The target is a YbaB/EbfC family nucleoid-associated protein from the PVC group.

Target sequence: MANMVEMMKQMKQLKKMQKELKRKVVTAASPDGAVTVEARGDMSIKSVEIAPEALTSMDAKRLSDMVTRTVNSAMDSAKKAAAGDMSKLAGSAGLGSMFGGQ

Starting binder sequence: LEEFYREYKRIIKRNPGNEEKAIEELEKLVDRVMDEMIREVEKEHGDSEEAKEDAKIIREFGKVLLKMLKIATKIKANDAAKKKKKKSH

Co-folded model of the target and the binder:
Amino acid sequence: MANMVEMMKQMKQLKKMQKELKRKVVTAASPDGAVTVEARGDMSIKSVEIAPEALTSMDAKRLSDMVTRTVNSAMDSAKKAAAGDMSKLAGSAGLGSMFGGQ
Amino acid sequence: LEEFYREYKRIIKRNPGNEEKAIEELEKLVDRVMDEMIREVEKEHGDSEEAKEDAKIIREFGKVLLKMLKIATKIKANDAAKKKKKKSH
């Protein structure tokens, strides 16, 4: 039986972790800067920006492939950032076995 | 807590690269454990104000815990699948 006071304390720490992950933003861009993607530590997409000249210099298939590659790159970066933060925050709250790498 | 962690690990292991199914199983696990805790509180305290308040805390904890576990599951499930592929070049 969990102590209700300890459960509320753990819930406060989980909410803090959640806010920290959502605040974490990583950016990926295609090599020419035509596509820029921002991803959050909670594994959501914040934004996708396409340079106007990309719409006239690429056909839809090439642009779509570039967006896909850039999104995947942003998500990989977000995973790495989130994994590091989650391990640190969970360790300090005694939740490392659930959320950490161990 | 240890039993929950063991079940969570089993869910991750049996759903490599399939985060949707892992999340579905995780939702059922969290719901089941929270419902069991609520039933224990109701058994001890009946329909008292203390039991009602404890049940609310348990439900809120389950919601917050599930949100965080979903993020962790997305990271761990995708990582395992990617590591197998990357090692093979």
């Amino acid at each position: 039986m969990a102590n209700m006071v300890e459960m509320m304390k753990q819930m406060k720490q989980l909410k803090k972790m959640q806010k920290e992950l959502k605040r974490k933003v990583v950016t990926a861009a295609s090599p020419d800067g035509a596509v820029t993607v921002e991803a959050r530590g909670d594994m959501s997409i914040k934004s996708v920006e396409i340079a106007p000249e990309a719409l006239t210099s690429m056909d839809a298939k090439r642009l779509s492939d570039m967006v896909t590659r850039t999104v995947n790159s942003a998500m990989d970066s977000a995973k790495k950032a989130a994994a590091g933060d989650m391990s640190k925050l969970a360790g300090s709250a005694g939740l490392g076995s659930m959320f950490g790498g161990q | 807590l240890e039993e929950f962690y063991r079940e969570y690990k089993r869910i991750i292991k049996r759903n490599p690269g399939n985060e949707e199914k892992a999340i579905e199983e995780l939702e059922k696990l969290v719901d089941r454990v929270m419902d069991e805790m609520i039933r224990e509180v109701e058994k001890e305290h009946g329909d008292s104000e203390e039991a009602k308040e404890d049940a609310k805390i348990i439900r809120e904890f389950g919601k917050v815990l599930l949100k965080m576990l979903k993020i962790a599951t997305k990271i761990k499930a995708n990582d395992a699948a990617k590591k197998k592929k990357k090692k093979s070049h």

All structures and effects on binding described here came from a prediction model, so they are presumably reasonable guesses rather than measurements.

## Design 1

The first mutations to the starting binder were V to F at position 41 and F to V at position 61. Predicted binding was much weaker, and no reliable complex emerged. F61, on the binder's third helix, had rested against target M7 and M11, while V41, on the second, had no regular contact. Losing the aromatic ring was a plausible cause, though new bulk at 41 could also have mattered. The starting binder remained the template, the best design so far.

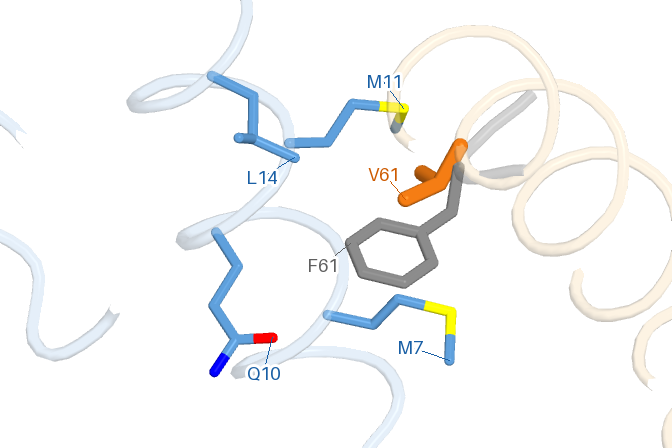
F to V at 61, overlaid on the earlier pose near target M7, Q10, M11 and L14, with the old side chain gray, the new one orange and target residues blue. Here and below, any dashes link polar atoms that lie close in one sampled model; some don't hold up in repeat predictions, and the text doesn't count them.

## Design 2

This design combined E to A at position 44, I to L at 57 and V to A at 64. The predicted effect was neutral, and the template stayed. Binder E44 had only grazed the target. L57 kept isoleucine's contacts with target M4 and M8 and added M11, while A64 kept target L14 but lost M11 and K15. These small hydrophobic changes may have been individually harmless or may have offset each other.

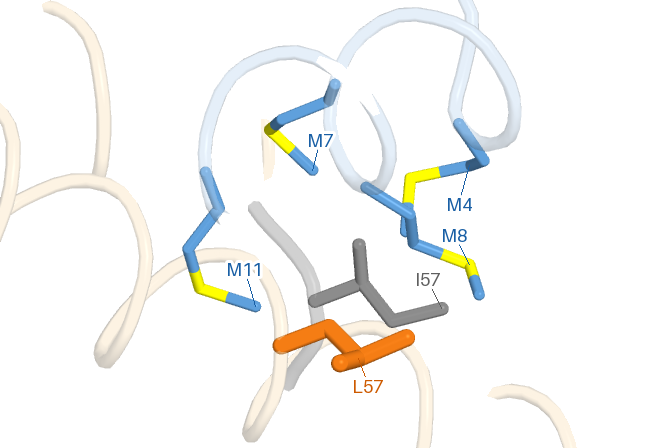
I to L at 57, with target M4, M7, M8 and M11.

## Design 3

Changing I to Y at position 57 and L to I at 65 gave a large predicted loss, and both were dropped. Binder I57 had touched target M4 and M8, and L65 had touched target L14, but the variant could not be placed with confidence. Tyrosine might have crowded the methionines, or the branching of isoleucine close to the backbone might have disturbed the helix.

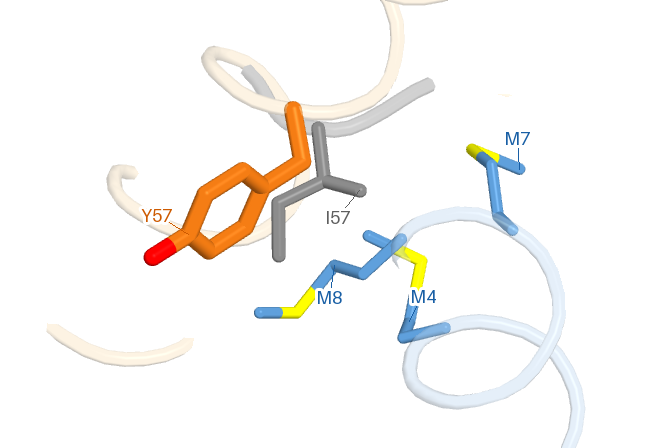
I to Y at 57, with target M4, M7 and M8.

## Design 4

The mutations Y to R at position 5, I to M at 75 and A to M at 80 came out level in the prediction and were not kept. On the binder's first helix, R5 still lay against target M98, while its hydrogen bond went to the backbone of target G94 instead of S97. Binder M75 traded target A82 and A83 for M43, K79 and M86, and position 80 stayed out of contact. Binder D79 also formed a salt bridge with target K79, yet the rearrangement brought no net benefit.

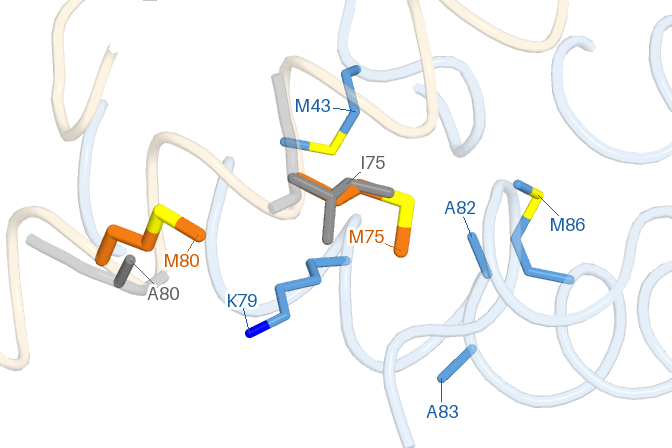
I to M at 75 and A to M at 80, with target M43, K79, A82, A83 and M86.

## Design 5

Next came M to W at position 37, V to F at 64 and N to E at 78. The predicted effect was strongly negative, so the template was unchanged. Binder M37 had touched target M7, V64 had sat among target M11, L14 and K15, and N78 had met target K79. The variant had no dependable binding arrangement to inspect. Either new ring could have been too large, and E78 could have been repelled by target D76.

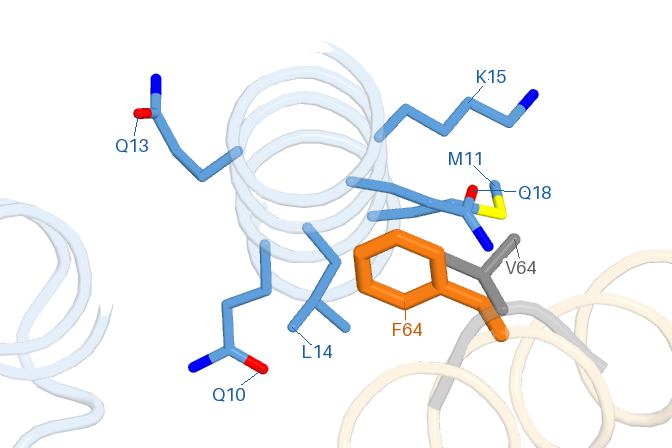
V to F at 64, overlaid on the earlier pose near target Q10, M11, Q13, L14, K15 and Q18.

## Design 6

With Y to K at position 5, V to A at 64 and N to F at 78, predicted binding was stronger, and this design became the template. Binder K5 kept the contact with target M98 and hydrogen-bonded to S97, while A64 touched only target L14. Where N78 had met target K79, F78 lay against target M43, M75 and D76. Covering two methionines with a hydrophobic ring was an attractive explanation, although the three mutations were never separated.

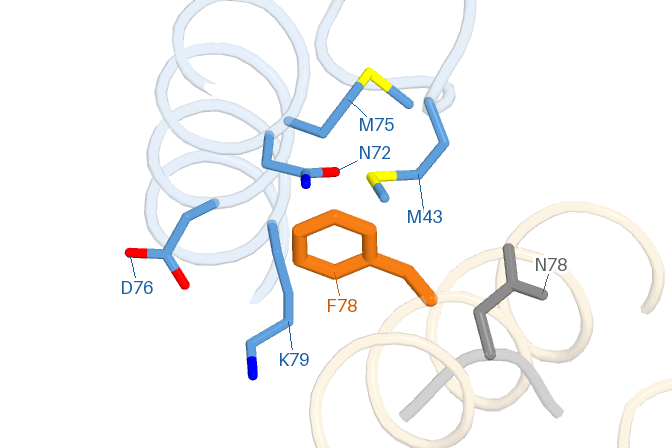
N to F at 78, with the old binder overlaid on the new pose near target M43, N72, M75, D76 and K79.

## Design 7

The single mutation F to L at position 61 was predicted to be harmful and was discarded. Binder F61 had contacted target M7, M11, L14 and L95, whereas L61 met M8, M11, K12 and K15. Target M4 also exchanged binder residues 54, 57 and 58 for 37 and 41. This shift suggested that the ring held the target helix in register in a way that leucine could not.

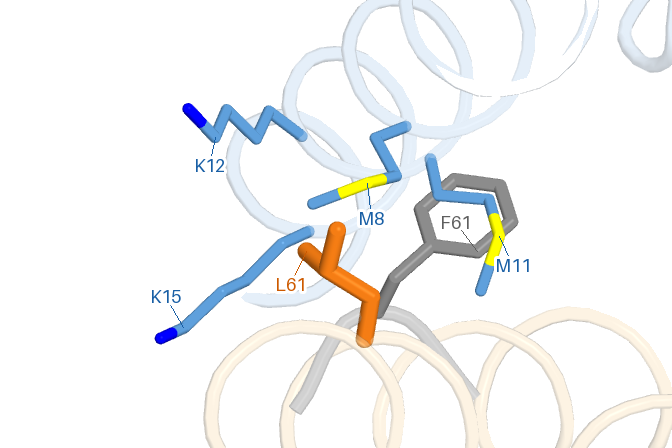
F to L at 61, with the old binder overlaid on the new pose near target M8, M11, K12 and K15.

## Design 8

Changing K to R at position 67 was predicted to be harmless but no help, and the template stayed. Both side chains rested against target Q18, as might be expected of two long, positively charged residues.

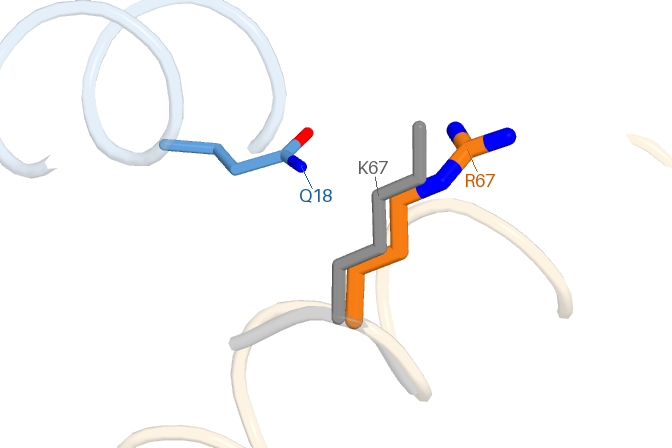
K to R at 67, with target Q18.

## Design 9

A design with L to V at position 1, L to R at 65 and D to T at 79 came out behind in the prediction and was set aside. The binder's first residue lost target L95, R65 met target M98 instead of L14, and T79 gave up the salt bridge to target K79. Putting a charge on a hydrophobic face and removing an ion pair were both plausible costs, but their shares could not be told apart.

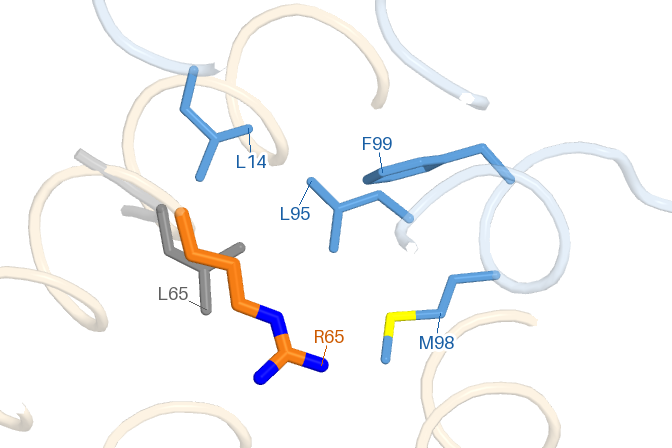
L to R at 65, with target L14, L95, M98 and F99.

## Design 10

The mutation M to V at position 68 produced a predicted gain and was carried into the template. Midway along the third helix, binder M68 had reached target L14, M17, Q18, L21, M86 and F99, whereas V68 touched just L14 and L89. Binder F61 meanwhile gained target Q10 and M98 and lost L95. A compact side chain may have let the surfaces settle together better, a reminder that touching more residues need not mean fitting well.

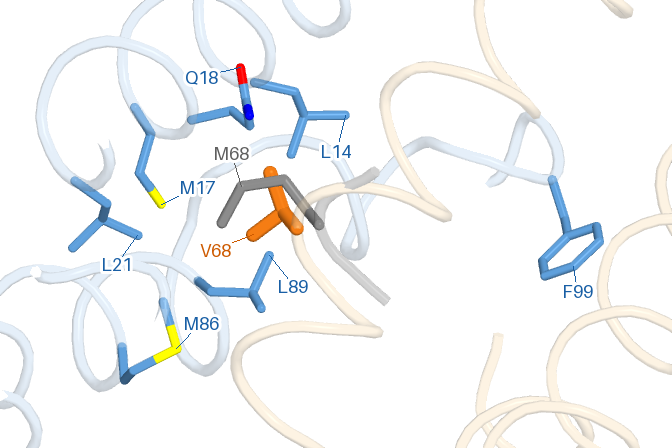
M to V at 68, with target L14, M17, Q18, L21, M86, L89 and F99.

## Design 11

For I to T at position 58 together with E to T at 60, the predicted loss was large, and neither was kept. Binder T58 retained target M7 but lost M4, while position 60 still touched target M11. Threonine is more polar than isoleucine and a poor helix former, so this pair could have weakened both the hydrophobic packing and the helix beneath it.

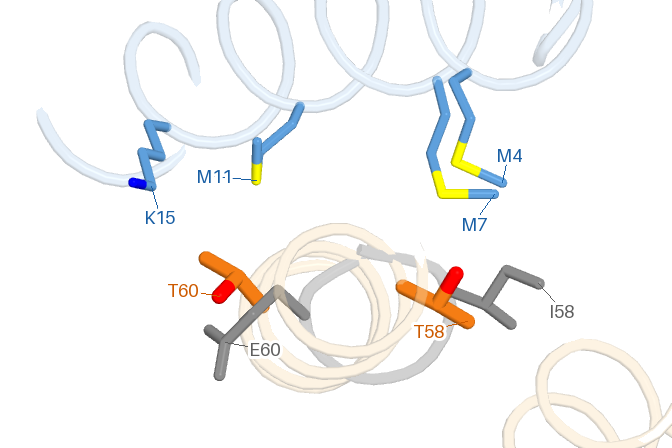
I to T at 58 and E to T at 60, with target M4, M7, M11 and K15.

## Design 12

Predicted binding was weaker with I to V at position 75, so the template kept isoleucine. Binder I75 had reached target M43, K79 and M86, and valine, one carbon smaller, no longer reached M86. Binder V68 also exchanged target L89 for M17. The shorter side chain probably left a gap beside M86.

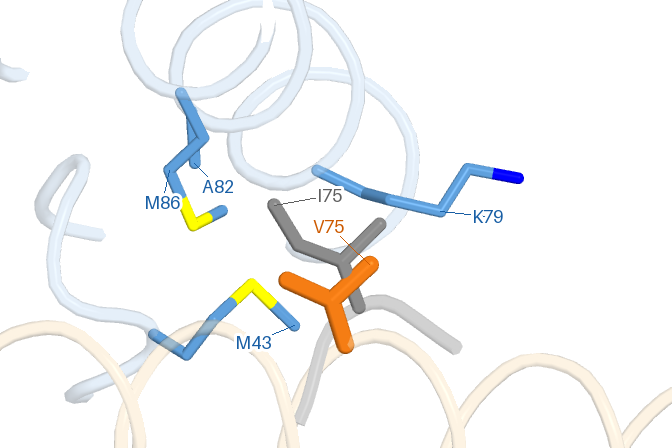
I to V at 75, with target M43, K79, A82 and M86.

## Design 13

Mutating F to P at position 61 was predicted to be very harmful, and the template stayed. Binder F61 had been surrounded by target M7, Q10, M11, L14 and M98, but with proline the model found no convincing complex. Proline removed the ring and, lacking a backbone amide hydrogen, probably disrupted the third helix too.

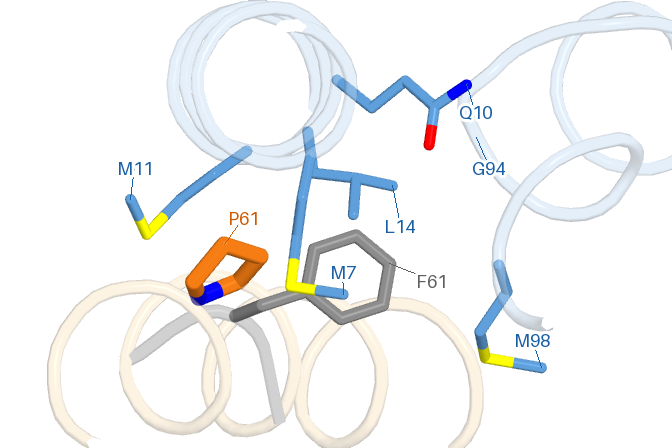
F to P at 61, overlaid on the earlier pose near target M7, Q10, M11, L14, G94 and M98.

## Design 14

The pair L to M at position 1 and K to Q at 82 came out ahead in the prediction and formed the new template. Binder L1 had touched target L95, G96 and F99, while methionine only brushed G94. Binder K82 had formed a salt bridge with target D76 but also sat near the positive target K79, whereas Q82 merely grazed target N72. Relief of that repulsion might have helped, but the contacts, mostly losses, did not clearly explain the result.

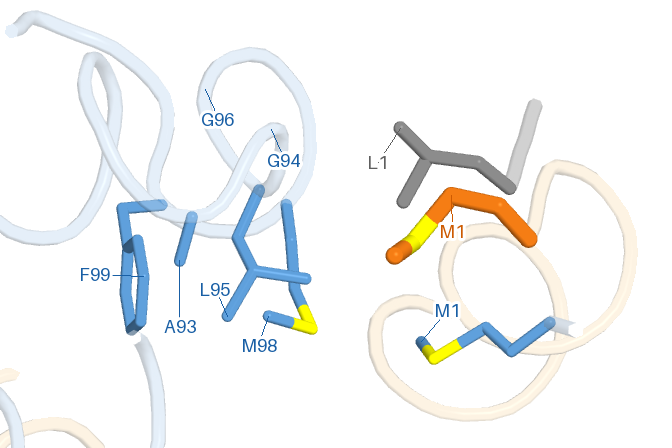
L to M at 1, with target M1, A93, G94, L95, G96, M98 and F99.

## Design 15

With V to W at position 68, the design fell far behind in the prediction and was dropped. Binder W68 kept target L14 and L89, lost Q18 and added M17 and M86. Its neighbors suffered, with binder A64 losing target K15 and binder L69 losing target F99. The large ring probably propped the surfaces apart, consistent with valine having outperformed methionine here.

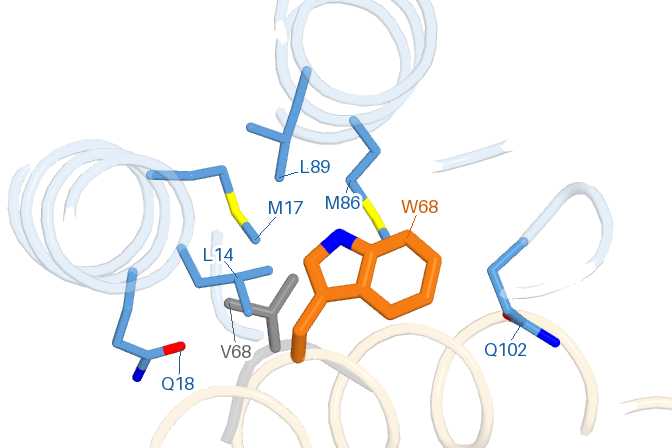
V to W at 68, with target L14, M17, Q18, M86, L89 and Q102.

## Design 16

Changing V to T at position 33 and K to G at 67 had essentially no predicted effect, and the template was retained. Binder position 33, on the second helix, had no lasting target contact either way. G67 kept only a trace of lysine's contact with target Q18, suggesting that this contact contributed little.

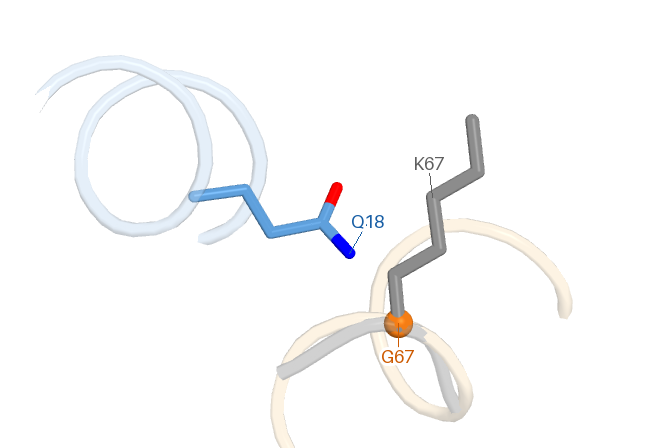
K to G at 67, with target Q18.

## Design 17

The mutations K to A at position 43, A to K at 72 and I to V at 75 left predicted binding about the same and were not adopted. Binder position 43 stayed away from the target, and V75 again lost target M86. However, binder K72 reached M86 and hydrogen-bonded to the backbone of target M98, where alanine had touched target F99. Lysine may therefore have made up for the valine, which had been a predicted loss by itself.

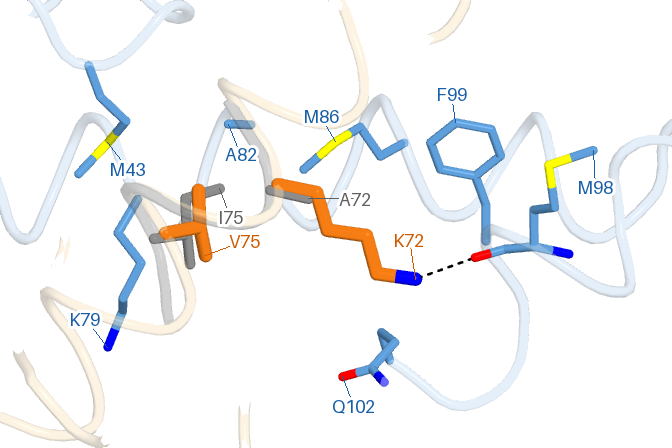
I to V at 75 and A to K at 72, with target M43, K79, A82, M86, M98, F99 and Q102.

## The overall best design

Design 14 was the best, with a confidently modelled interface and much stronger predicted binding than the starting binder. It carried L to M at position 1, Y to K at 5, V to A at 64, M to V at 68, N to F at 78 and K to Q at 82.

Final binder sequence: MEEFKREYKRIIKRNPGNEEKAIEELEKLVDRVMDEMIREVEKEHGDSEEAKEDAKIIREFGKALLKVLKIATKIKAFDAAQKKKKKSH

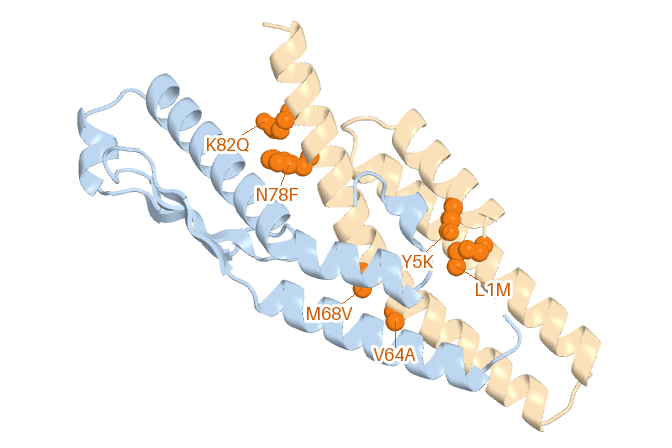
The whole final complex, with the target pale blue, the binder pale orange and side chains that differ from the start as orange spheres.

The predictions favored a hydrophobic stripe along the binder's third helix, matched in size to the methionine-rich target. The clearest preferences were phenylalanine at 61 against target M7, M11 and L14, compact valine at 68 against target L14 and L89, and isoleucine at 75, long enough to reach target M86.

Evidence from combined mutations was less certain, but it favored aliphatic residues at 57 and 58 against target M4 and M7, a small residue at 64, leucine at 65 against target L14, and phenylalanine at 78 over target M43 and M75. Binder D79 paired with target K79, and neutral glutamine suited position 82. Positions 5 and 67 accepted varied side chains.

The predictions argued against leucine or proline at 61, bulk at 68, and shortening 75 without another residue covering target M86. More tentatively, they disfavored large rings at 57 or 64 and polar or charged side chains at 58 or 65.